The binder covers a patch on a response regulator from Sphaerotilaceae where the face of a helix meets a neighbouring loop. Leucine and proline side chains give the patch a nonpolar middle, and acidic and basic residues line its rim. The binder, a 63-residue miniprotein, lays two helices and the loop between them across it. All structures and binding outcomes described here come from computation, not experiment.

Target sequence: MNTTDAALPVLVVGADRATAELLREWLADSGCAVEEDPSRGSGPGRYALIVVDVPYPRQGKTEPLQRMAHEYPGTPVIALSPTFHPSVEPSGEAARALGVHAVLPKPLHRGTLVAAAHRLLQLPPPPP

Starting binder, the first baseline: SKRDFVIRELRRAFEEEPDADENSPLWRYHASELAAINGMPRAEVVRLMREIRAEVRRERAAQ

The two are predicted to dock like this:
Amino acid sequence: MNTTDAALPVLVVGADRATAELLREWLADSGCAVEEDPSRGSGPGRYALIVVDVPYPRQGKTEPLQRMAHEYPGTPVIALSPTFHPSVEPSGEAARALGVHAVLPKPLHRGTLVAAAHRLLQLPPPPP
Amino acid sequence: SKRDFVIRELRRAFEEEPDADENSPLWRYHASELAAINGMPRAEVVRLMREIRAEVRRERAAQ
């Protein structure tokens, strides 16, 4: 009910159903509306945030990241992968090397995911 | 060990969401993801999930 007044569109790419459902649940209280199918156009401003599930980003499996940057210029991107080191700095060297705004290791942790999303969406720090 | 890693992640998950059960997105996510990351049978991960969830819930009830 309250999320429809100022819903922030978030695109989730490459994730399986379990992961997409988890992200939808975790981001619901932040006023986010998660979409998995980008059938409506491209361009800047279509989405407030993009989350890309990338299993092996170092082995040339970064095509989805390059596609998102091309189709949605200026839109912040979070890359998820089990191959990121558990201690990786989200907006550090790994993010810069991939051309994304943050990287998060899998398995995902709620606090870390929500905090990164709020930072990139320019929302206040998440409540408890 | 792979088992120790899985147990630590499950404890963290259920401590953050103690009411999650087999119907929740958290449960489905961890069952699949931890099995894949560690090359473990999904059934083994689910068995651990049941044990660890019960353990975390008992610890919280005792506090």

The first step, E17D+L34R, is expected to hurt badly. In the binder's loop, Glu17 forms a hydrogen bond with target Trp26 and a salt bridge with Arg110, while Leu34, in the second helix, rests on target Pro107. The variant has no reliable placement on the target. A shorter acid may fall short of its partners, and arginine is a poor match for a proline ring, but the two effects cannot be separated.

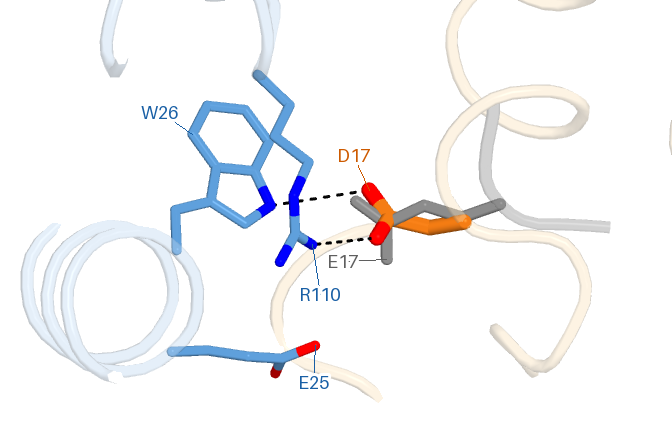
E17D beside target Glu25, Trp26 and Arg110; in close-ups the old side chain is gray, the new one orange and the target's residues blue. The close-ups each come from a single predicted structure, whose polar contacts are dashed; only those that persist from model to model count as bonds in the text.

Y29N+I37S is also expected to hurt severely. Binder Tyr29, in the second helix, lies against target Thr19, Leu22, Lys106, Pro107 and Leu108, and hydrogen-bonds to the Leu108 backbone. Binder Ile37 covers target Pro82. Small polar replacements give up nonpolar surface at both sites, which may be why no dependable binding mode emerges.

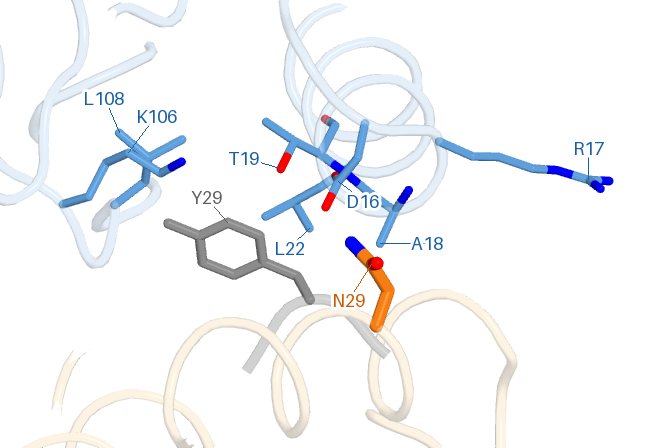
Y29N, laid onto the earlier design's pose, near target Thr19, Leu22, Lys106 and Leu108.

With L26F+R28L, the expected harm is again large. Binder Leu26 sits against target Leu22, whereas phenylalanine only grazes Leu22 and Trp26. Leucine at position 28 gives up the arginine's salt bridge with target Glu21 and merely brushes Ala18. Binder Pro25 also loses target Glu25, suggesting that this end of the second helix seats less well.

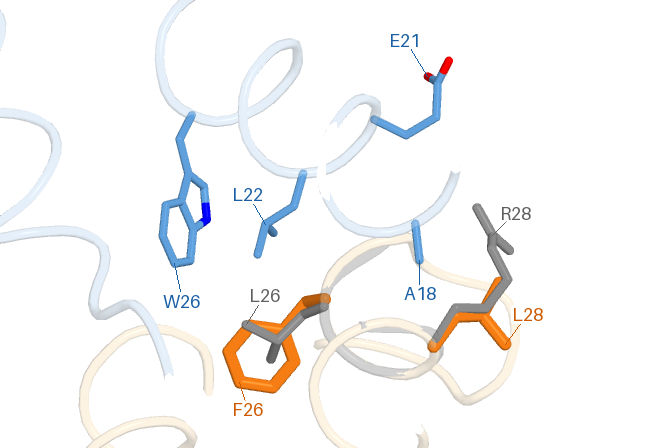
L26F+R28L with target Ala18, Glu21, Leu22 and Trp26.

V6A is expected to help, and becomes the baseline. Neither valine nor alanine at this position in the first helix keeps steady contact with the target. Elsewhere, binder Ile37 takes over from Leu34 against target Pro107, and binder Tyr29 loses touch with Lys106. The smaller side chain may let the helices settle differently, but the contacts do not explain the gain.

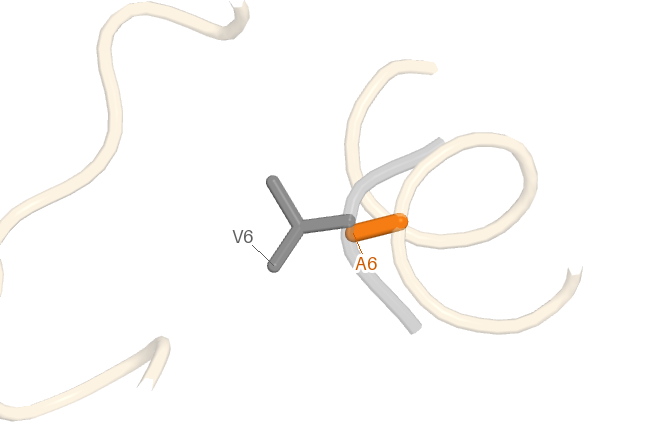
V6A, with no target residue close enough to be drawn.

E9F is expected to hurt a great deal. Glu9, in the binder's first helix, lies against target Pro107 and hydrogen-bonds to His109. Phenylalanine cannot make that bond, and its rigid ring may crowd the target's loop. The variant cannot be placed with confidence.

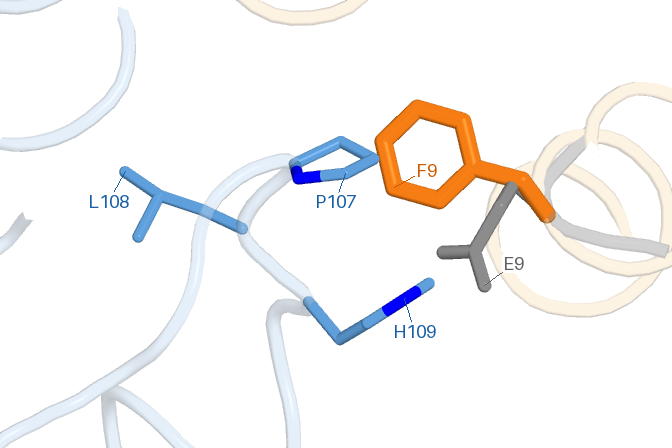
E9F, laid onto the earlier design's pose, beside target Pro107, Leu108 and His109.

The next step, Y29Q, is expected to hurt heavily and leaves the binding mode uncertain. This time the loss belongs to the tyrosine alone. Glutamine can form hydrogen bonds, but it probably cannot replace a broad ring lying among target Thr19, Leu22, Pro107 and Leu108.

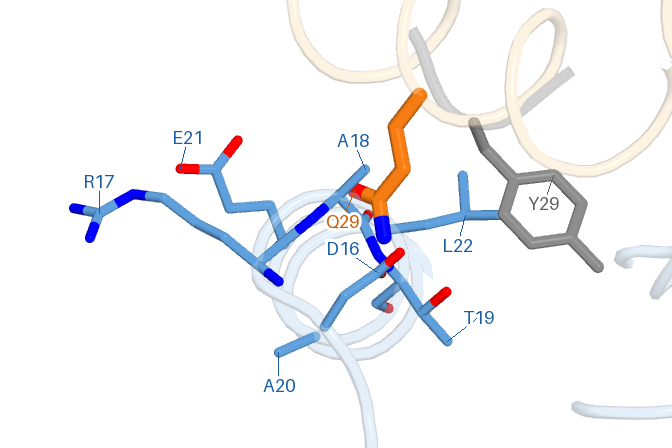
Y29Q, laid onto the earlier design's pose, near target Ala18, Thr19, Glu21 and Leu22.

L26G+E33N is expected to hurt greatly, again without a trustworthy placement. Glycine removes the side chain that meets target Leu22 and tends to weaken helices. Asparagine at binder position 33 removes a like charge near target Asp16, but also forfeits the salt bridge with Lys106. Either change could be responsible.

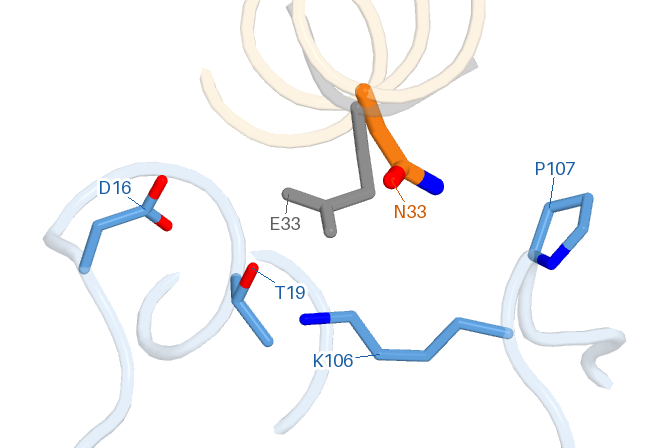
E33N, laid onto the earlier design's pose, with target Asp16, Thr19, Lys106 and Pro107.

S32T is expected to make little difference, so the baseline stands. Serine and threonine at this position in the second helix both just brush target Asp16. The hydroxyl is kept, and the extra methyl group seems to find nothing useful to cover.

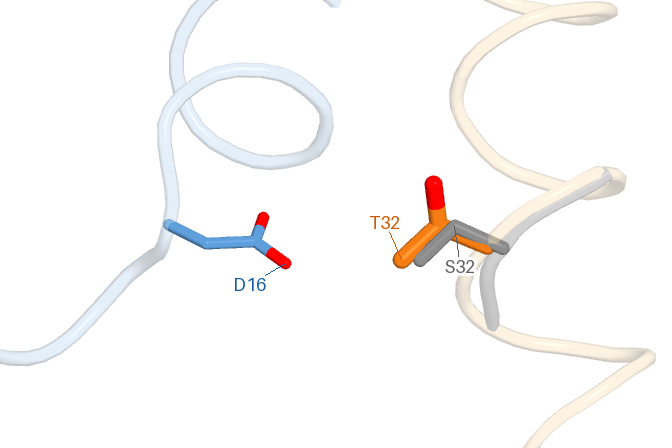
S32T next to target Asp16.

Little change is expected from R12Y either, and it is not kept. Arginine and tyrosine at this first-helix position both lie against target His109. Each offers a flat group to the histidine ring, which suggests that the contact does not depend on positive charge.

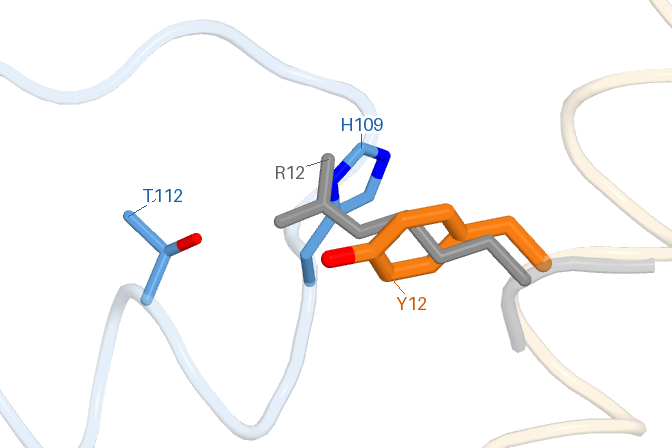
R12Y with target His109 and Thr112.

E17R+L26I is expected to hurt. Reversing the charge at binder position 17 turns an unfavorable neighbour, target Glu25, into a salt-bridge partner, but sacrifices the links to Trp26 and Arg110. Binder Glu16 also loses its hydrogen bonds to the backbone of target Arg110 and Gly111. Because Ile26 still meets target Leu22, the charge reversal is the likelier cause, though it is not tested alone.

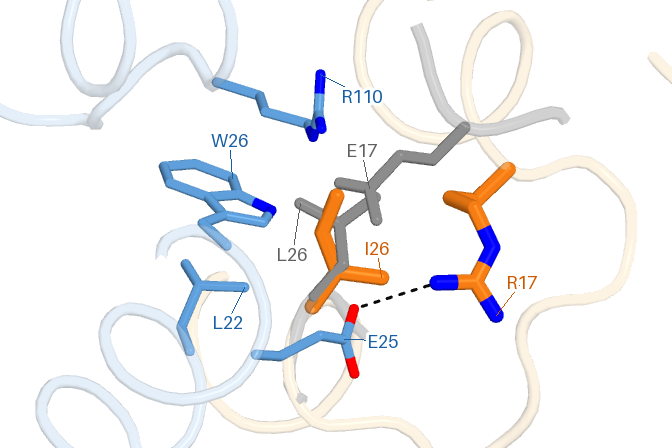
E17R+L26I with target Leu22, Glu25, Trp26 and Arg110.

E16D+S32N is likewise expected to hurt. From the end of the binder's first helix, Glu16 reaches the backbone of target Arg110 and Gly111. The shorter aspartate loses those hydrogen bonds and only skims Arg110, against which binder Glu17 also stops packing. Asn32 makes only glancing contact with target Asp16 and Ala18, so lost reach at position 16 is the more plausible explanation.

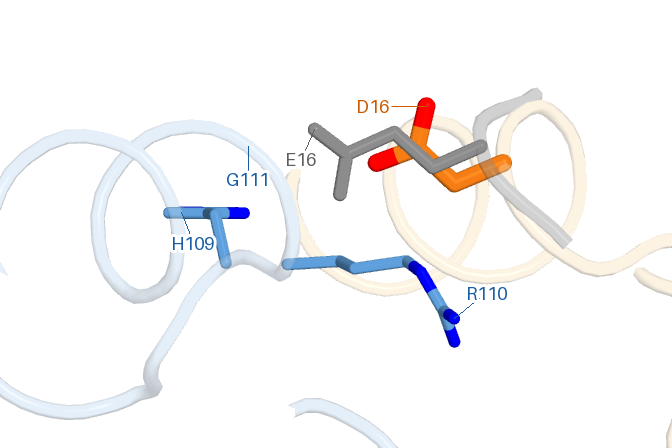
E16D beside target His109, Arg110 and Gly111.

H30F+N38P is expected to help, and joins V6A in the baseline. In the binder's second helix, His30 only grazes target Pro107 and Leu108, whereas phenylalanine settles onto Pro107, a natural partner for an aromatic ring. Binder Ala6 now meets Pro107 too, and Phe5 gains target Pro86 and Pro105. In exchange, binder Glu9 loses its hold on Pro107 and His109, and Glu16 its bond to the Arg110 backbone. Better nonpolar packing seems to outweigh these losses. Loop position 38 has no steady target contact before or after, but proline could stiffen the binder, so the credit remains shared.

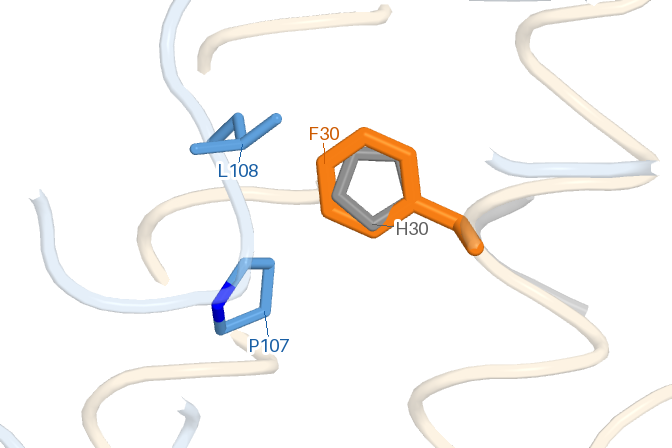
H30F with target Pro107 and Leu108.

The expected effect of R28K is negligible, and the baseline keeps arginine. Lysine loses the salt bridge with target Glu21 and only brushes Ala18. That bridge therefore seems to add little, which casts more suspicion on Phe26 in the earlier L26F+R28L step.

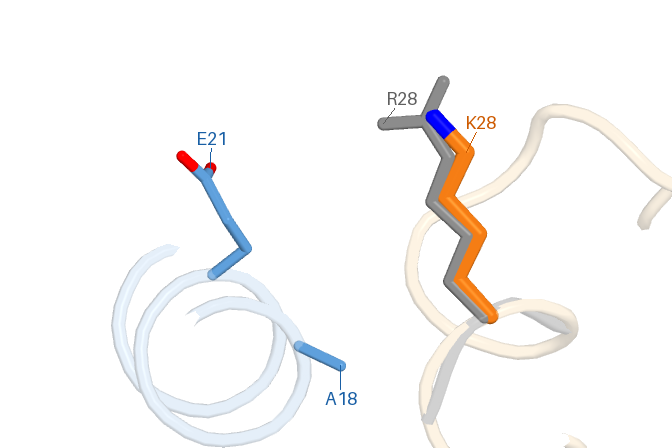
R28K near target Ala18 and Glu21.

S32E+E33Y is expected to hurt. In this baseline, binder Ser32 hydrogen-bonds to target Asp16; glutamate gives up that bond and lies against Ala18. Tyr33 touches target Pro82, Lys106 and Pro107 and bonds to the Lys106 backbone, but cannot keep the glutamate's salt bridge. Binder Glu9 regains Pro107 while Phe5 loses Pro105. The new contacts apparently fail to repay the lost ones, and an added acid near Asp16 may contribute.

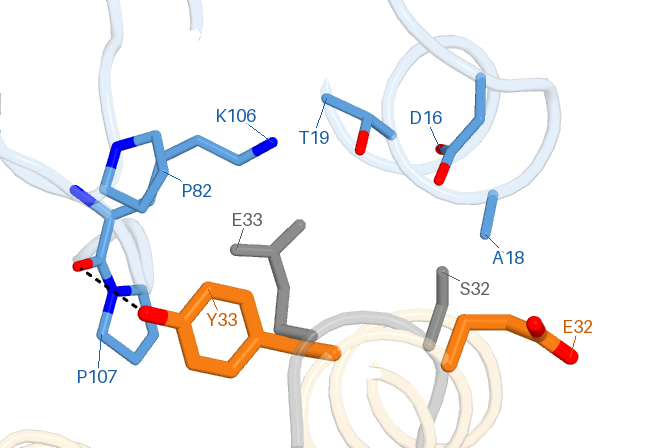
S32E+E33Y with target Asp16, Ala18, Pro82, Lys106 and Pro107.

E9Q+L26Y is expected to hurt substantially. Binder Gln9 rests on target Pro107, which the glutamate now only skims, while Tyr26 leaves target Leu22 for Trp26. As with phenylalanine, an aromatic ring at position 26 seems unable to take the leucine's place, although a cost from Gln9 cannot be excluded.

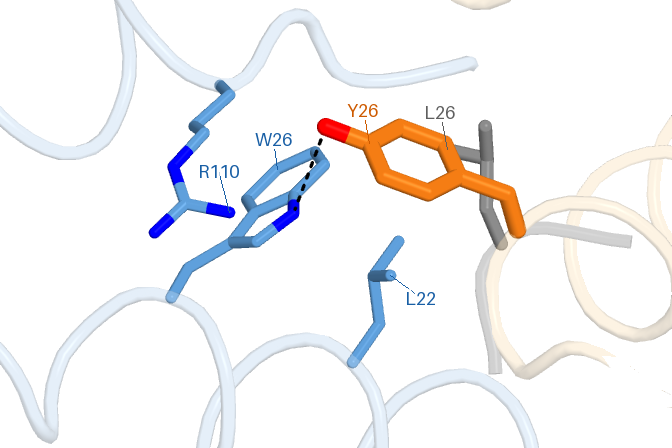
L26Y with target Leu22, Trp26 and Arg110.

K2S+Y29S is expected to hurt severely. Serine at binder position 2 loses the lysine's hydrogen bond to the backbone of target Pro82. The binder shifts, and Ser29 ends up against target Ala94, away from the tyrosine's site. Binder Phe5, Ala6 and Arg12 lose their respective links to Pro105, Pro107 and His109. The shift is consistent with Tyr29 acting as an anchor.

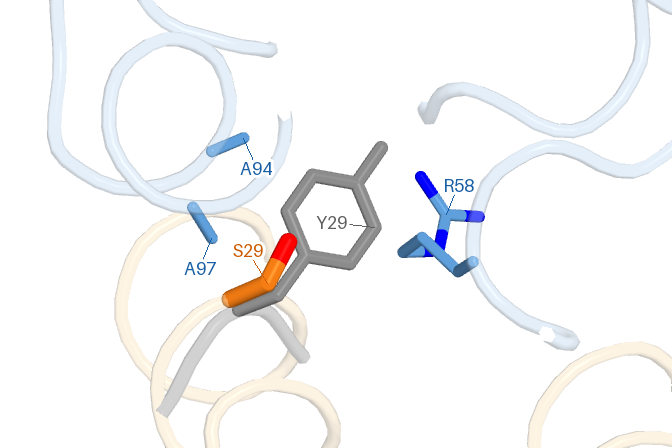
Y29S, with the old binder laid onto the new pose, near target Arg58, Ala94 and Ala97.

Y29L is expected to do serious harm as well, with no reliable binding mode. Leucine is nonpolar, but it is shorter than tyrosine and cannot hydrogen-bond to the backbone of target Leu108. Hydrophobicity alone appears insufficient here.

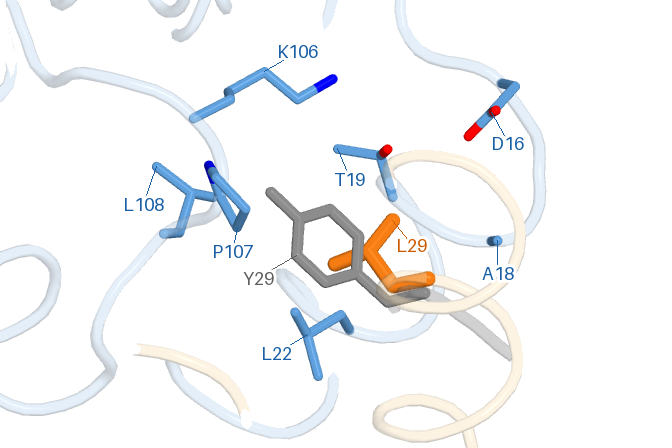
Y29L, laid onto the earlier design's pose, among target Thr19, Leu22, Lys106, Pro107 and Leu108.

The best design overall carries V6A+H30F+N38P. It is predicted to be far better than the starting binder, and its interface is modelled with confidence.

Final binder: SKRDFAIRELRRAFEEEPDADENSPLWRYFASELAAIPGMPRAEVVRLMREIRAEVRRERAAQ

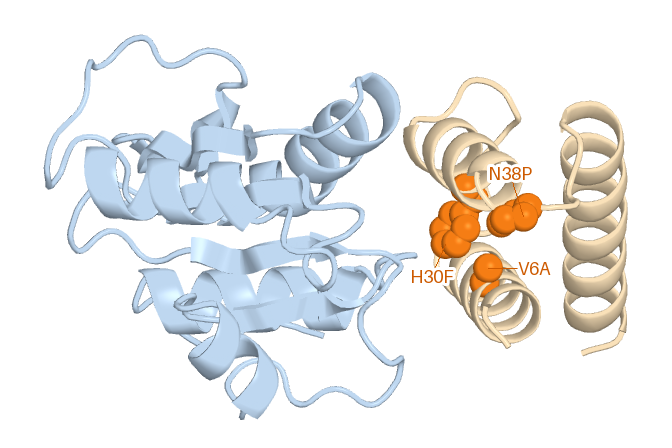
The final complex, with the target pale blue, the binder pale orange and the side chains that differ from the start as orange spheres.

The predictions favor, above all, a tyrosine at binder position 29, spanning the gap from target Thr19 and Leu22 to Pro107 and bonding to the Leu108 backbone. Smaller polar residues and leucine all fare much worse. Beside it, they favor nonpolar cover for target Pro107 from binder Phe5, a small Ala6 and Phe30, the last introduced together with Pro38. Leucine at position 26 suits target Leu22; aromatic rings and glycine there look best avoided, though each is tested only alongside another change.

At the rim, paired changes point to keeping full-length glutamates at binder positions 16, 17 and 33, facing target His109, Trp26 and Arg110, and Lys106 respectively. Shortening them, reversing the charge at 17 or making 33 aromatic accompanies poorer predictions, and phenylalanine at position 9 is strongly disfavored on its own. There is more freedom at positions 12, 28 and 32, where tyrosine, lysine and threonine, respectively, leave predicted binding about the same.